# A nanobody against an Alba-like domain

How does a binder cover a surface where charged and oily side chains sit side by side? This site, on a DNA/RNA-binding protein Alba-like domain-containing protein from Heterotrichida, sets a helix bearing arginine and glutamate beside strands with exposed hydrophobic residues. Burying the oily parts pays, but taking water from a charge is costly unless a partner replaces it.

The target: MERNKEVRVGLSKPYTSYVGASKEILKETGNVELHGLGEATANAVRAGEMLCSLGYATLEKFETLSVSEPDRSGVSRTRAKVIIKLTKAAGFDKAYDDFKNSRTNKKE

The starting nanobody: QWQLVESGGGLVQAGGSLRLSCTASGRPISTDLMGWYRQTAGNEREWVAFILTNGFLVYADSVKGRFTISRDNAKNTVYLQMNSLKPEDTAVYYCARYVLHPETEGGSLYWGQGTPVTVSS

In silico complex, binder last:
């Protein structure tokens, strides 16, 4: 499998863009990994929970890490990281099509 | 309108214990992602623990085996039991509530005001 299944979740984009990107990766590959570092862990967990609650995915594994990176001043700081591994749910196609159809049925 | 009231912070000696509480207003928390973050001065907020809507519990490596998150749906309250506290656990602890909006496939994240915890050696 050559397609990158990794979604790096940050703070600069709307939360929903990560949900959308993940849905397309799930559709194409059957798996997606959400990576959240530091404050972005909230967004990563939110995206993963949304995908599972809406029927797009099942949680395969929730991994936690501590990573050390130098900050702007060169001081190493330990930051929490999460990696959320999701597998395409059996009901994915229906959920995907239902949401798509609900959006195309809005006026204009 | 979505209020989170944290309590239970304070000063404690290393090796001691504290129990934080976070009581939510509005609808039941059983439908929401609930969790705890902490923050030290000059740093970003760091994830500590989540309780997923299905009850699954997840913890940061730095607190595994020492901290326990739990939920009491009847009281609309989430707890963080902190045992074997270390000076590096010193931080302001924030309750977080994520309210899902399924129709837009989005959600809203709410934070409490924070409750300070100081662990002295």
């Amino acid at each position: 499998m050559e397609r990158n299944k990794e979604v790096r979740v940050g703070l600069s984009k709307p939360y929903t863009s990560y949900v959308g990107a993940s849905k397309e990766i799930l559709k194409e590959t059957g798996n997606v990994e959400l990576h959240g570092l530091g404050e972005a862990t909230a967004n990563a967990v939110r995206a993963g929970e949304m995908l599972c609650s809406l029927g797009y995915a099942t949680l395969e594994k929730f991994e936690t890490l501590s990573v050390s990176e130098p900050d702007r001043s060169g001081v190493s700081r330990t930051r929490a990281k999460v990696i959320i591994k999701l597998t395409k749910a059996a009901g994915f196609d229906k959920a995907y099509d239902d949401f798509k159809n609900s959006r195309t049925n809005k006026k204009e | 309108q979505w209020q989170l009231v944290e309590s239970g912070g304070g000063l404690v000696q290393a090796g001691g214990s504290l129990r934080l509480s976070c009581t939510a207003s509005g609808r039941p928390i059983s439908t929401d992602l609930m969790g705890w973050y902490r923050q030290t001065a000059g740093n970003e907020r760091e994830w500590v623990a989540f309780i997923l809507t299905n009850g699954f519990l997840v913890y940061a490596d730095s607190v595994k085996g020492r901290f326990t998150i739990s939920r009491d749906n009847a009281k609309n309250t989430v707890y963080l039991q902190m045992n074997s506290l270390k000076p590096e656990d010193t931080a302001v602890y924030y309750c977080a509530r994520y309210v899902l909006h399924p129709e837009t496939e989005g959600g809203s994240l709410y934070w409490g005001q924070g409750t300070p915890v100081t662990v002295s050696s």

All structures here are computed, and every effect on binding is predicted rather than measured. Numbering runs sequentially along each chain, without an antibody scheme. Each variant edits the template, meaning the best nanobody so far.

## CDR3 and the target's helix

Can you tell me whether Leu109Glu binds more tightly or more loosely than the template? More tightly, by prediction. The CDR3 leucine only grazes target Ala42 and Arg46, whereas glutamate forms a salt bridge with Arg46. Pairing that charge seems to outweigh losses elsewhere, including binder Tyr37's hydrogen bond to target Thr41. The edit joins the template.

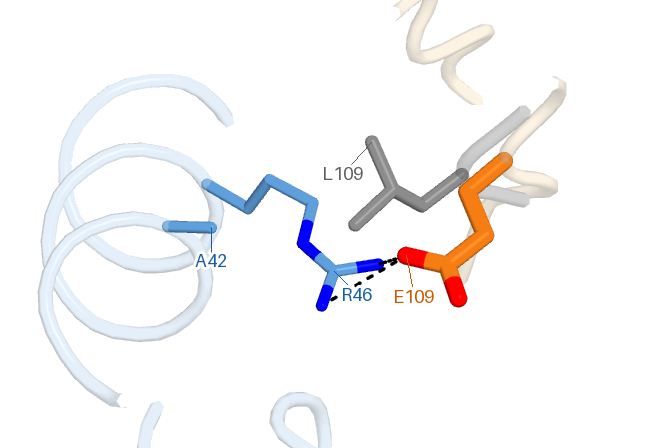
Leu109Glu beside target Ala42 and Arg46, with the old side chain gray, the new one orange and target residues blue. Only one of the repeated predictions is pictured each time, with dashes for its possible hydrogen bonds; the text counts only contacts that most of the models share.

Suppose we introduce Glu103Ala: is binding predicted to drop? No, it stays about level. Either side chain at this CDR3 position merely brushes target Phe99, so there seems little to lose. We keep the template.

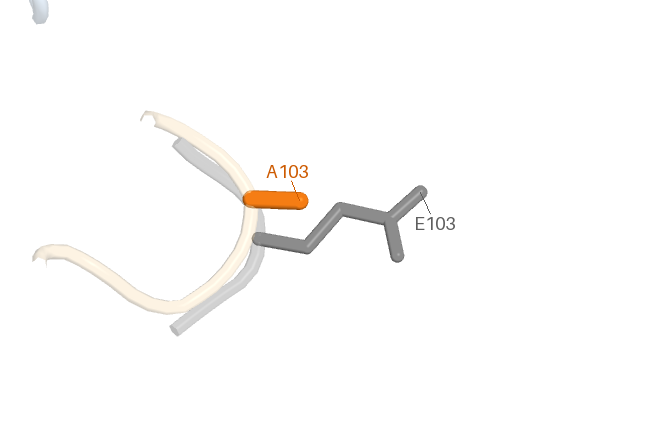
Glu103Ala, with no target residue near enough to draw.

## The loops around target Arg46 and Glu49

Is Leu52Asn good or bad for binding? Neither, in the model. This CDR2 leucine rests against target Glu49, and asparagine keeps the contact while adding a hydrogen bond. That bond may only repay the cost of pulling polar groups out of water. Leucine stays.

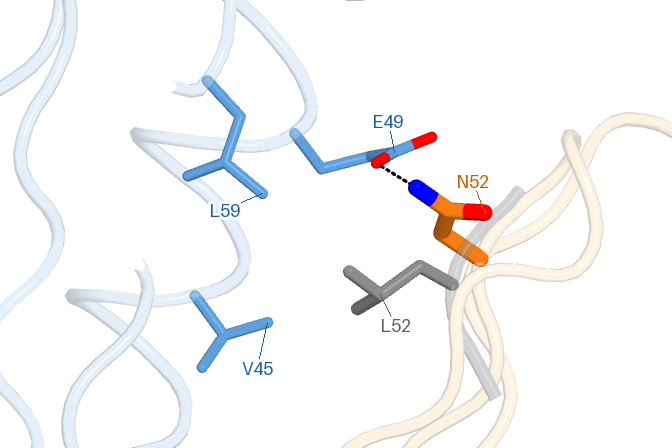
Leu52Asn with target Val45, Glu49 and Leu59.

What is the verdict on Leu33Phe? No real change in predicted binding. In CDR1, the ring lies against target Arg46 and Glu49, as leucine does, while the framework trades one hydrogen bond for another. The template stands.

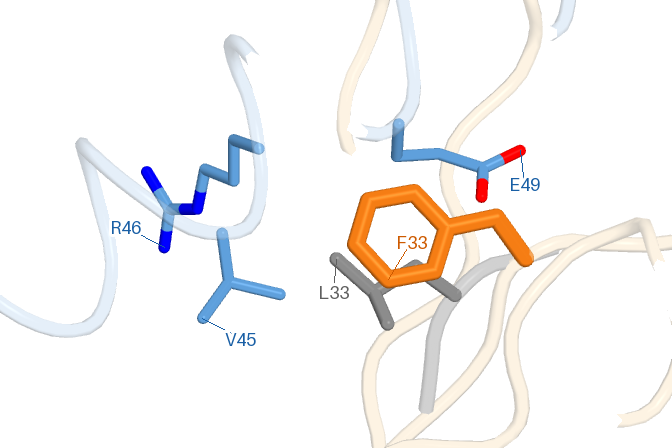
Leu33Phe with target Val45, Arg46 and Glu49.

Which way, if any, do Gly107Thr and Glu109Asp together move binding? It is predicted to stay put. The shorter aspartate loses the salt bridge to target Arg46. Threonine replaces glycine's backbone hydrogen bond to target Tyr15 with packing, and hydrogen-bonds to Arg46 itself. One edit may compensate for the other, and neither is kept.

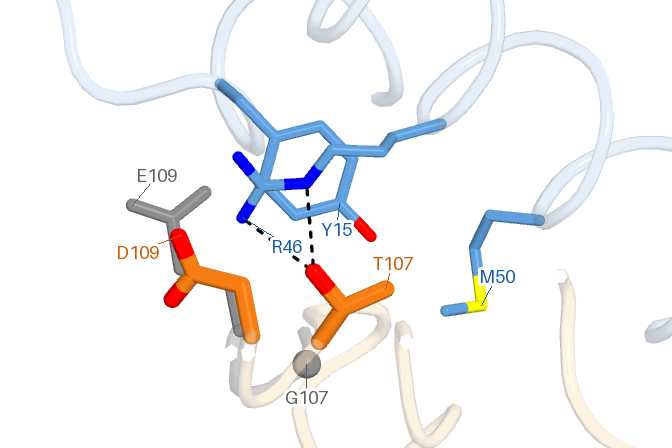
Gly107Thr and Glu109Asp with target Tyr15, Arg46 and Met50.

Would you expect Tyr98Arg to bind more tightly or more loosely? More loosely, the model says. The CDR3 tyrosine leans on target Arg46. Arginine does too, but sets positive charge beside positive charge, and repulsion is the likely cost. Binder Glu44 also loses its packing on target Gly38 and its hydrogen bond to Glu39. Tyrosine stays.

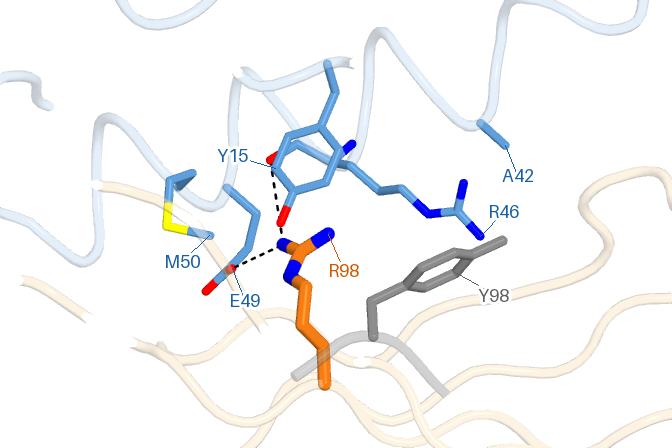
Tyr98Arg with target Ala42, Arg46 and Glu49.

## The edges of CDR2 and CDR3

Assume we make both Phe56Ile and Glu103Phe: does predicted binding drop? No, it rises. Isoleucine in CDR2 makes less contact with target Leu59 than phenylalanine does, and position 103 swaps a faint touch on target Phe99 for one on Leu54. The pose shifts, with binder Tyr37 regaining its bond to target Thr41 and binder Tyr98 reaching target Ala42, though other packing is lost. The local contacts offer no clear explanation, and we cannot credit either edit alone. Both enter the template.

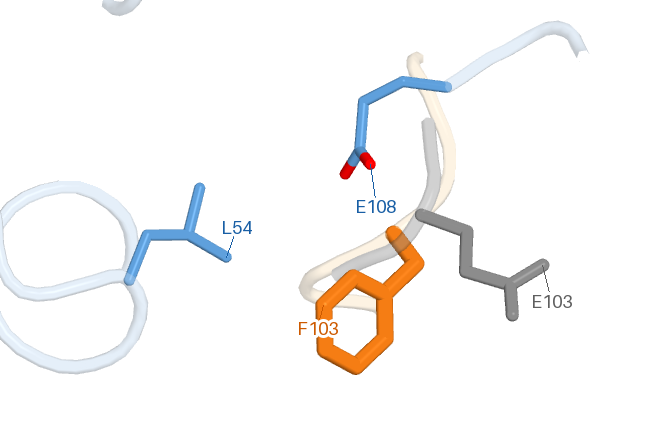
Glu103Phe with target Leu54 and Glu108.

Good or bad for binding: Thr53Tyr? Bad, as computed. This CDR2 threonine nestles against target Glu49 and hydrogen-bonds to it through both side chain and backbone. Tyrosine keeps only the backbone bond, and the contacts just gained by binder Tyr37 and Tyr98 disappear. Perhaps the large ring disturbs how the nanobody sits. We keep threonine.

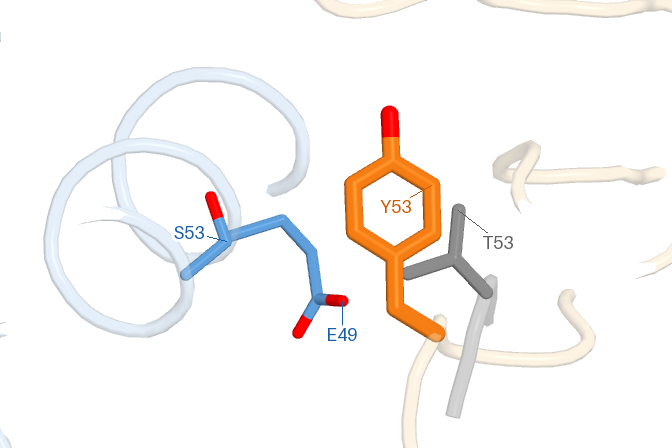
Thr53Tyr with target Glu49 and Ser53.

How should we judge Ser108Asp? Favorably: predicted binding is stronger. Both residues sit at the fringe of target Arg46, so no new contact explains the gain. Charges attract at a distance, however, and another acid in CDR3 may suit the arginine. The template takes Asp108.

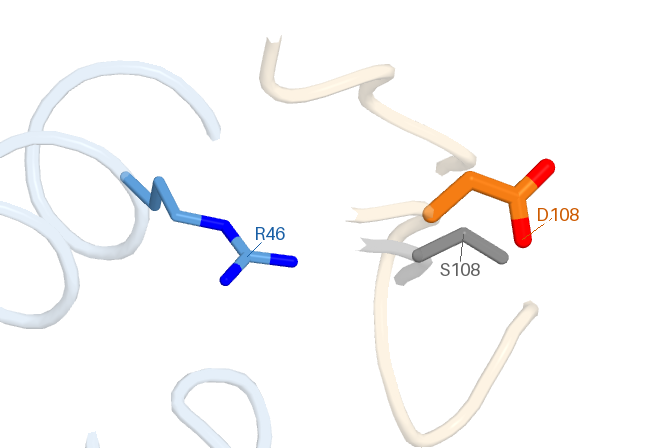
Ser108Asp with target Arg46.

## CDR3 along target Tyr15, Arg46 and Met50

In what direction, if any, does Gly107Tyr with Glu109Ala take binding? Steeply downward, by prediction. Target Arg46 loses both its hydrogen bond to the glycine backbone and its salt bridge, as alanine makes no lasting contact. Tyrosine packs and hydrogen-bonds with target Tyr15 and Met50, but the pose shifts and binder Tyr37 loses its bonds to the helix. Abandoning Arg46 is a plausible cause, although we cannot separate the edits. Neither is kept.

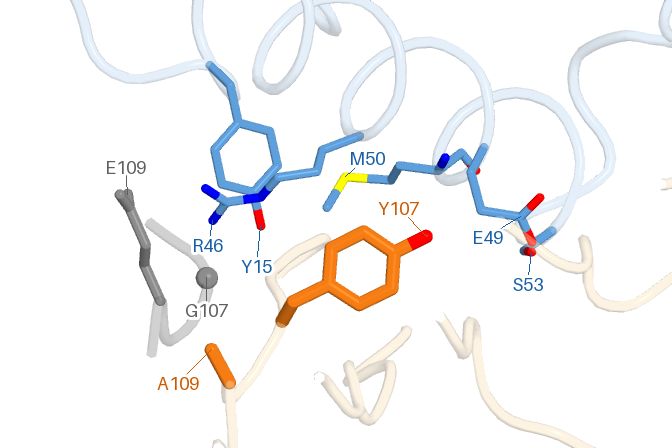
Gly107Tyr and Glu109Ala with target Tyr15, Arg46 and Met50.

Does Glu109Tyr hold the target more tightly or more loosely than the template? Far more loosely, in the model. Tyrosine still lies against target Arg46 but cannot form the salt bridge, which suggests that mere contact is a poor substitute for pairing the charge. Glutamate stays.

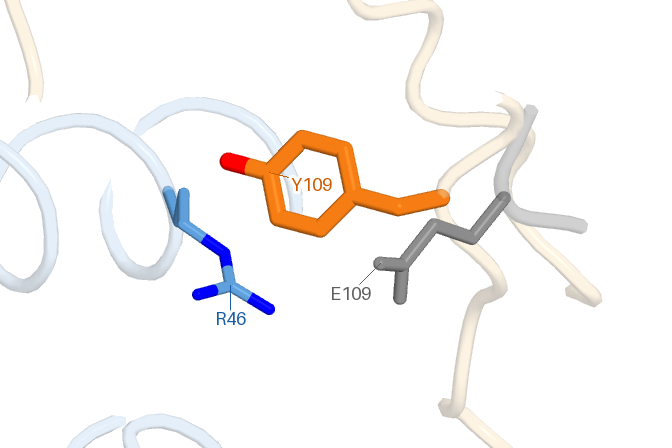
Glu109Tyr with target Arg46, the old binder laid onto the new pose.

If we introduce Leu100Phe, is binding expected to fall? No, it holds about steady. The ring, like leucine, rests on target Arg46 and Glu49, presumably covering the carbon portions of their side chains about equally well. The template is unchanged.

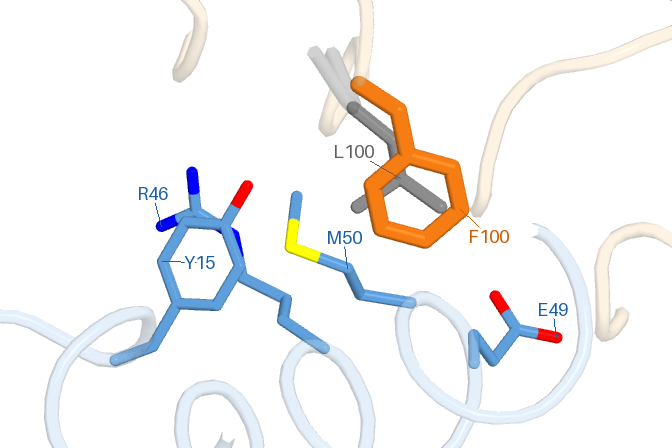
Leu100Phe with target Tyr15, Arg46, Glu49 and Met50.

Does Gly106Ser help or hurt? Neither, by prediction. Glycine skims target Tyr15 and Thr16, while serine's backbone hydrogen-bonds to Tyr15. Other contacts come and go, including a lost bond between binder Asn43 and target Arg77, so the changes may cancel. Glycine stays.

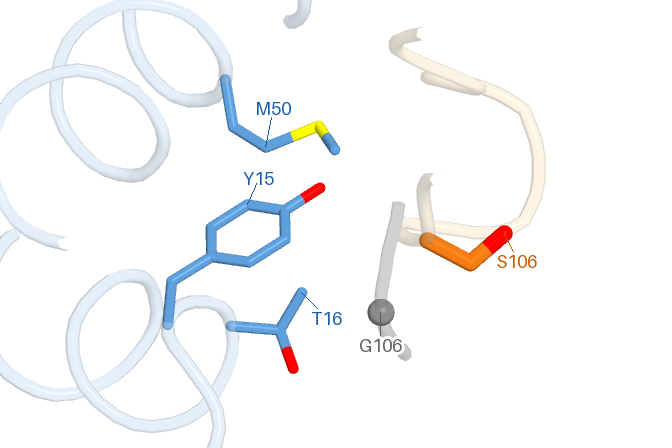
Gly106Ser with target Tyr15, Thr16 and Met50, the old binder laid onto the new pose.

What is your verdict on Leu100Asn combined with Gly107Asp? Unfavorable: modelled binding weakens. Asparagine gives up leucine's packing on target Arg46 and Glu49, instead touching target Tyr15 and hydrogen-bonding to Arg46. Aspartate finds no stable partner, and both glycine's backbone bond and binder Glu109's salt bridge to Arg46 vanish. The new polar groups apparently fail to replace what is displaced, though either edit could be responsible. We keep neither.

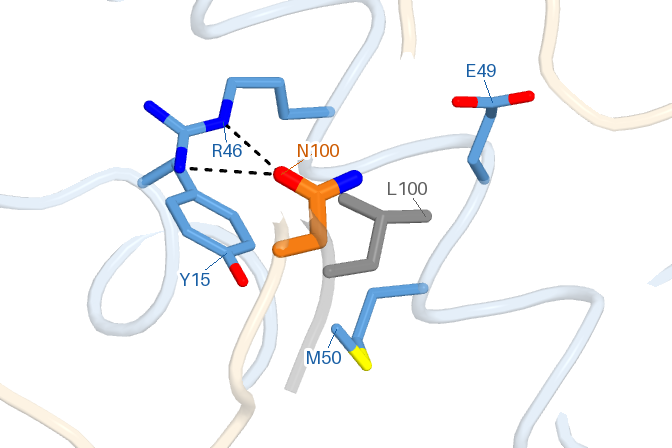
Leu100Asn with target Tyr15, Arg46 and Glu49.

Where, if anywhere, does Leu100Ile move binding? Far downward, the model predicts. Packing moves from target Arg46 and Glu49 to Glu49 and Met50. Binder Tyr37 also loses its hydrogen bonds to target Thr41 and Ala42, and binder Tyr98 leaves Ala42. Isoleucine branches right beside the backbone, unlike leucine or phenylalanine, and that shape may fit poorly here. Leucine stays.

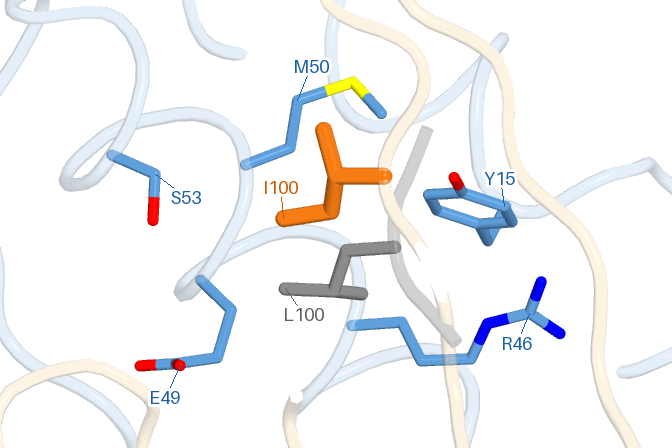
Leu100Ile with target Arg46, Glu49 and Met50.

## CDR2 between helix and strands

Would you say Val58Trp binds more tightly or more loosely? More loosely, as computed. Valine touches target Phe62, while tryptophan also reaches target Val45, Leu59 and Ile84. Yet binder Glu109 loses its salt bridge, and binder Asp61 leaves target Leu65. Making room for the ring may strain the fit elsewhere. We keep valine.

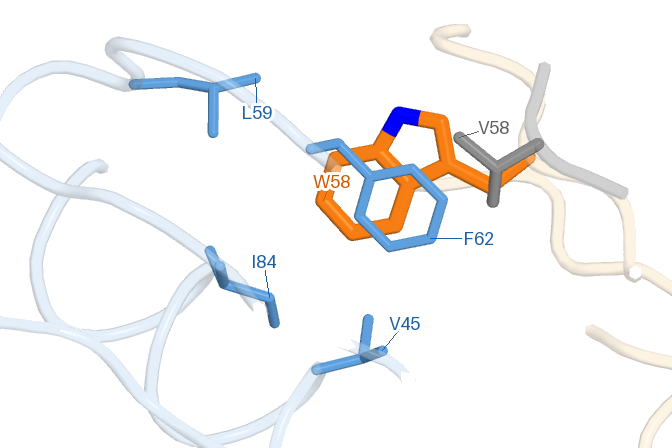
Val58Trp with target Val45, Leu59, Phe62 and Ile84.

Suppose we try Thr53Ile: does predicted binding drop? No, it stays about level. Like tyrosine, isoleucine retains only the backbone hydrogen bond to target Glu49. Threonine's hydroxyl therefore seems dispensable, and bulk becomes the likelier reason for tyrosine's penalty. The template stands.

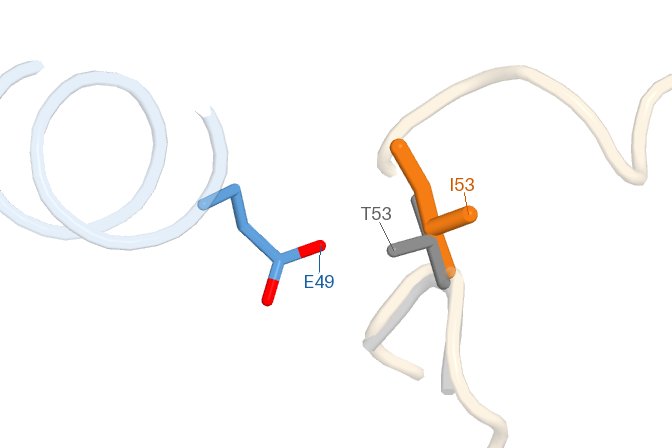
Thr53Ile with target Glu49.

Is Val58Ile good or bad for binding? Bad, by prediction. Both side chains meet target Phe62, but with isoleucine present, binder Trp47 loses its hold on target Phe62 and Val82. New packing by binder Phe50 and Leu52 apparently does not make up for it. Even one extra carbon may crowd this spot, and valine stays.

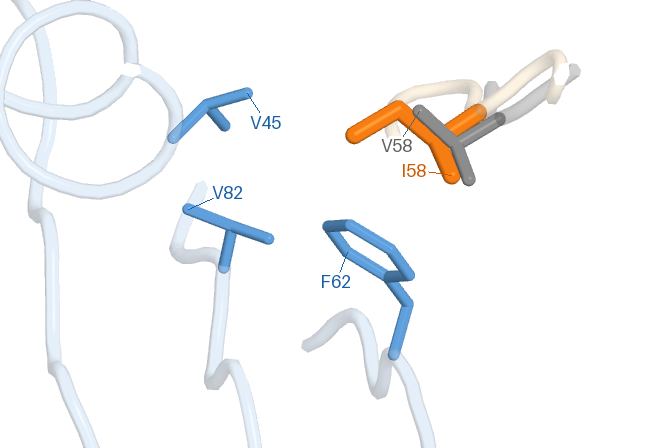
Val58Ile with target Val45, Phe62 and Val82.

## The whole interface

The highest-ranked design carries Phe56Ile, Glu103Phe, Ser108Asp and Leu109Glu. Its interface is modelled with confidence, and its predicted binding is far better than that of the starting nanobody.

Its sequence: QWQLVESGGGLVQAGGSLRLSCTASGRPISTDLMGWYRQTAGNEREWVAFILTNGILVYADSVKGRFTISRDNAKNTVYLQMNSLKPEDTAVYYCARYVLHPFTEGGDEYWGQGTPVTVSS

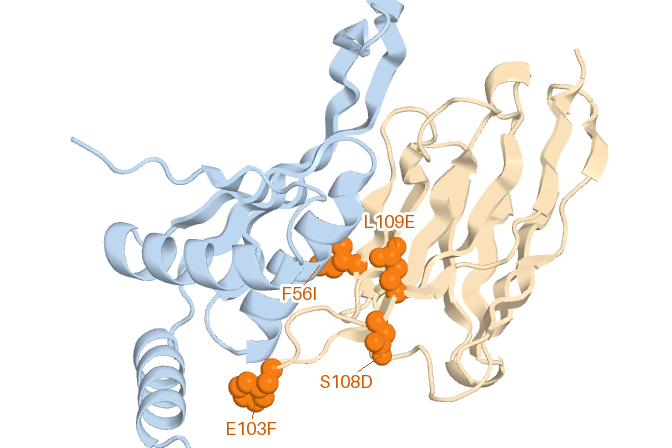
The final complex, with the target pale blue, the binder pale orange and side chains that differ from the start as orange spheres.

So what does this target want? The predictions favor a binder that surrounds target Arg46, with Glu109 for a salt bridge, Asp108 nearby, a backbone hydrogen bond from Gly107, and packing from Tyr98 and a leucine or phenylalanine at 100. In the favored design, framework Tyr37 hydrogen-bonds to the helix and framework Glu44 pairs with target Arg79, while binder Trp47 and a compact Val58 cover target Phe62. Binder Ile56 and Phe103 are favored as a pair, and positions 33 and 52 allow some latitude.

On the binder, the predictions argue against positive charge at 98, isoleucine at 100, a large ring at 53, side chains larger than valine at 58, and an uncharged residue at 109. Extra local contact tends not to pay when it unsettles the contacts around target Arg46 or those of the framework.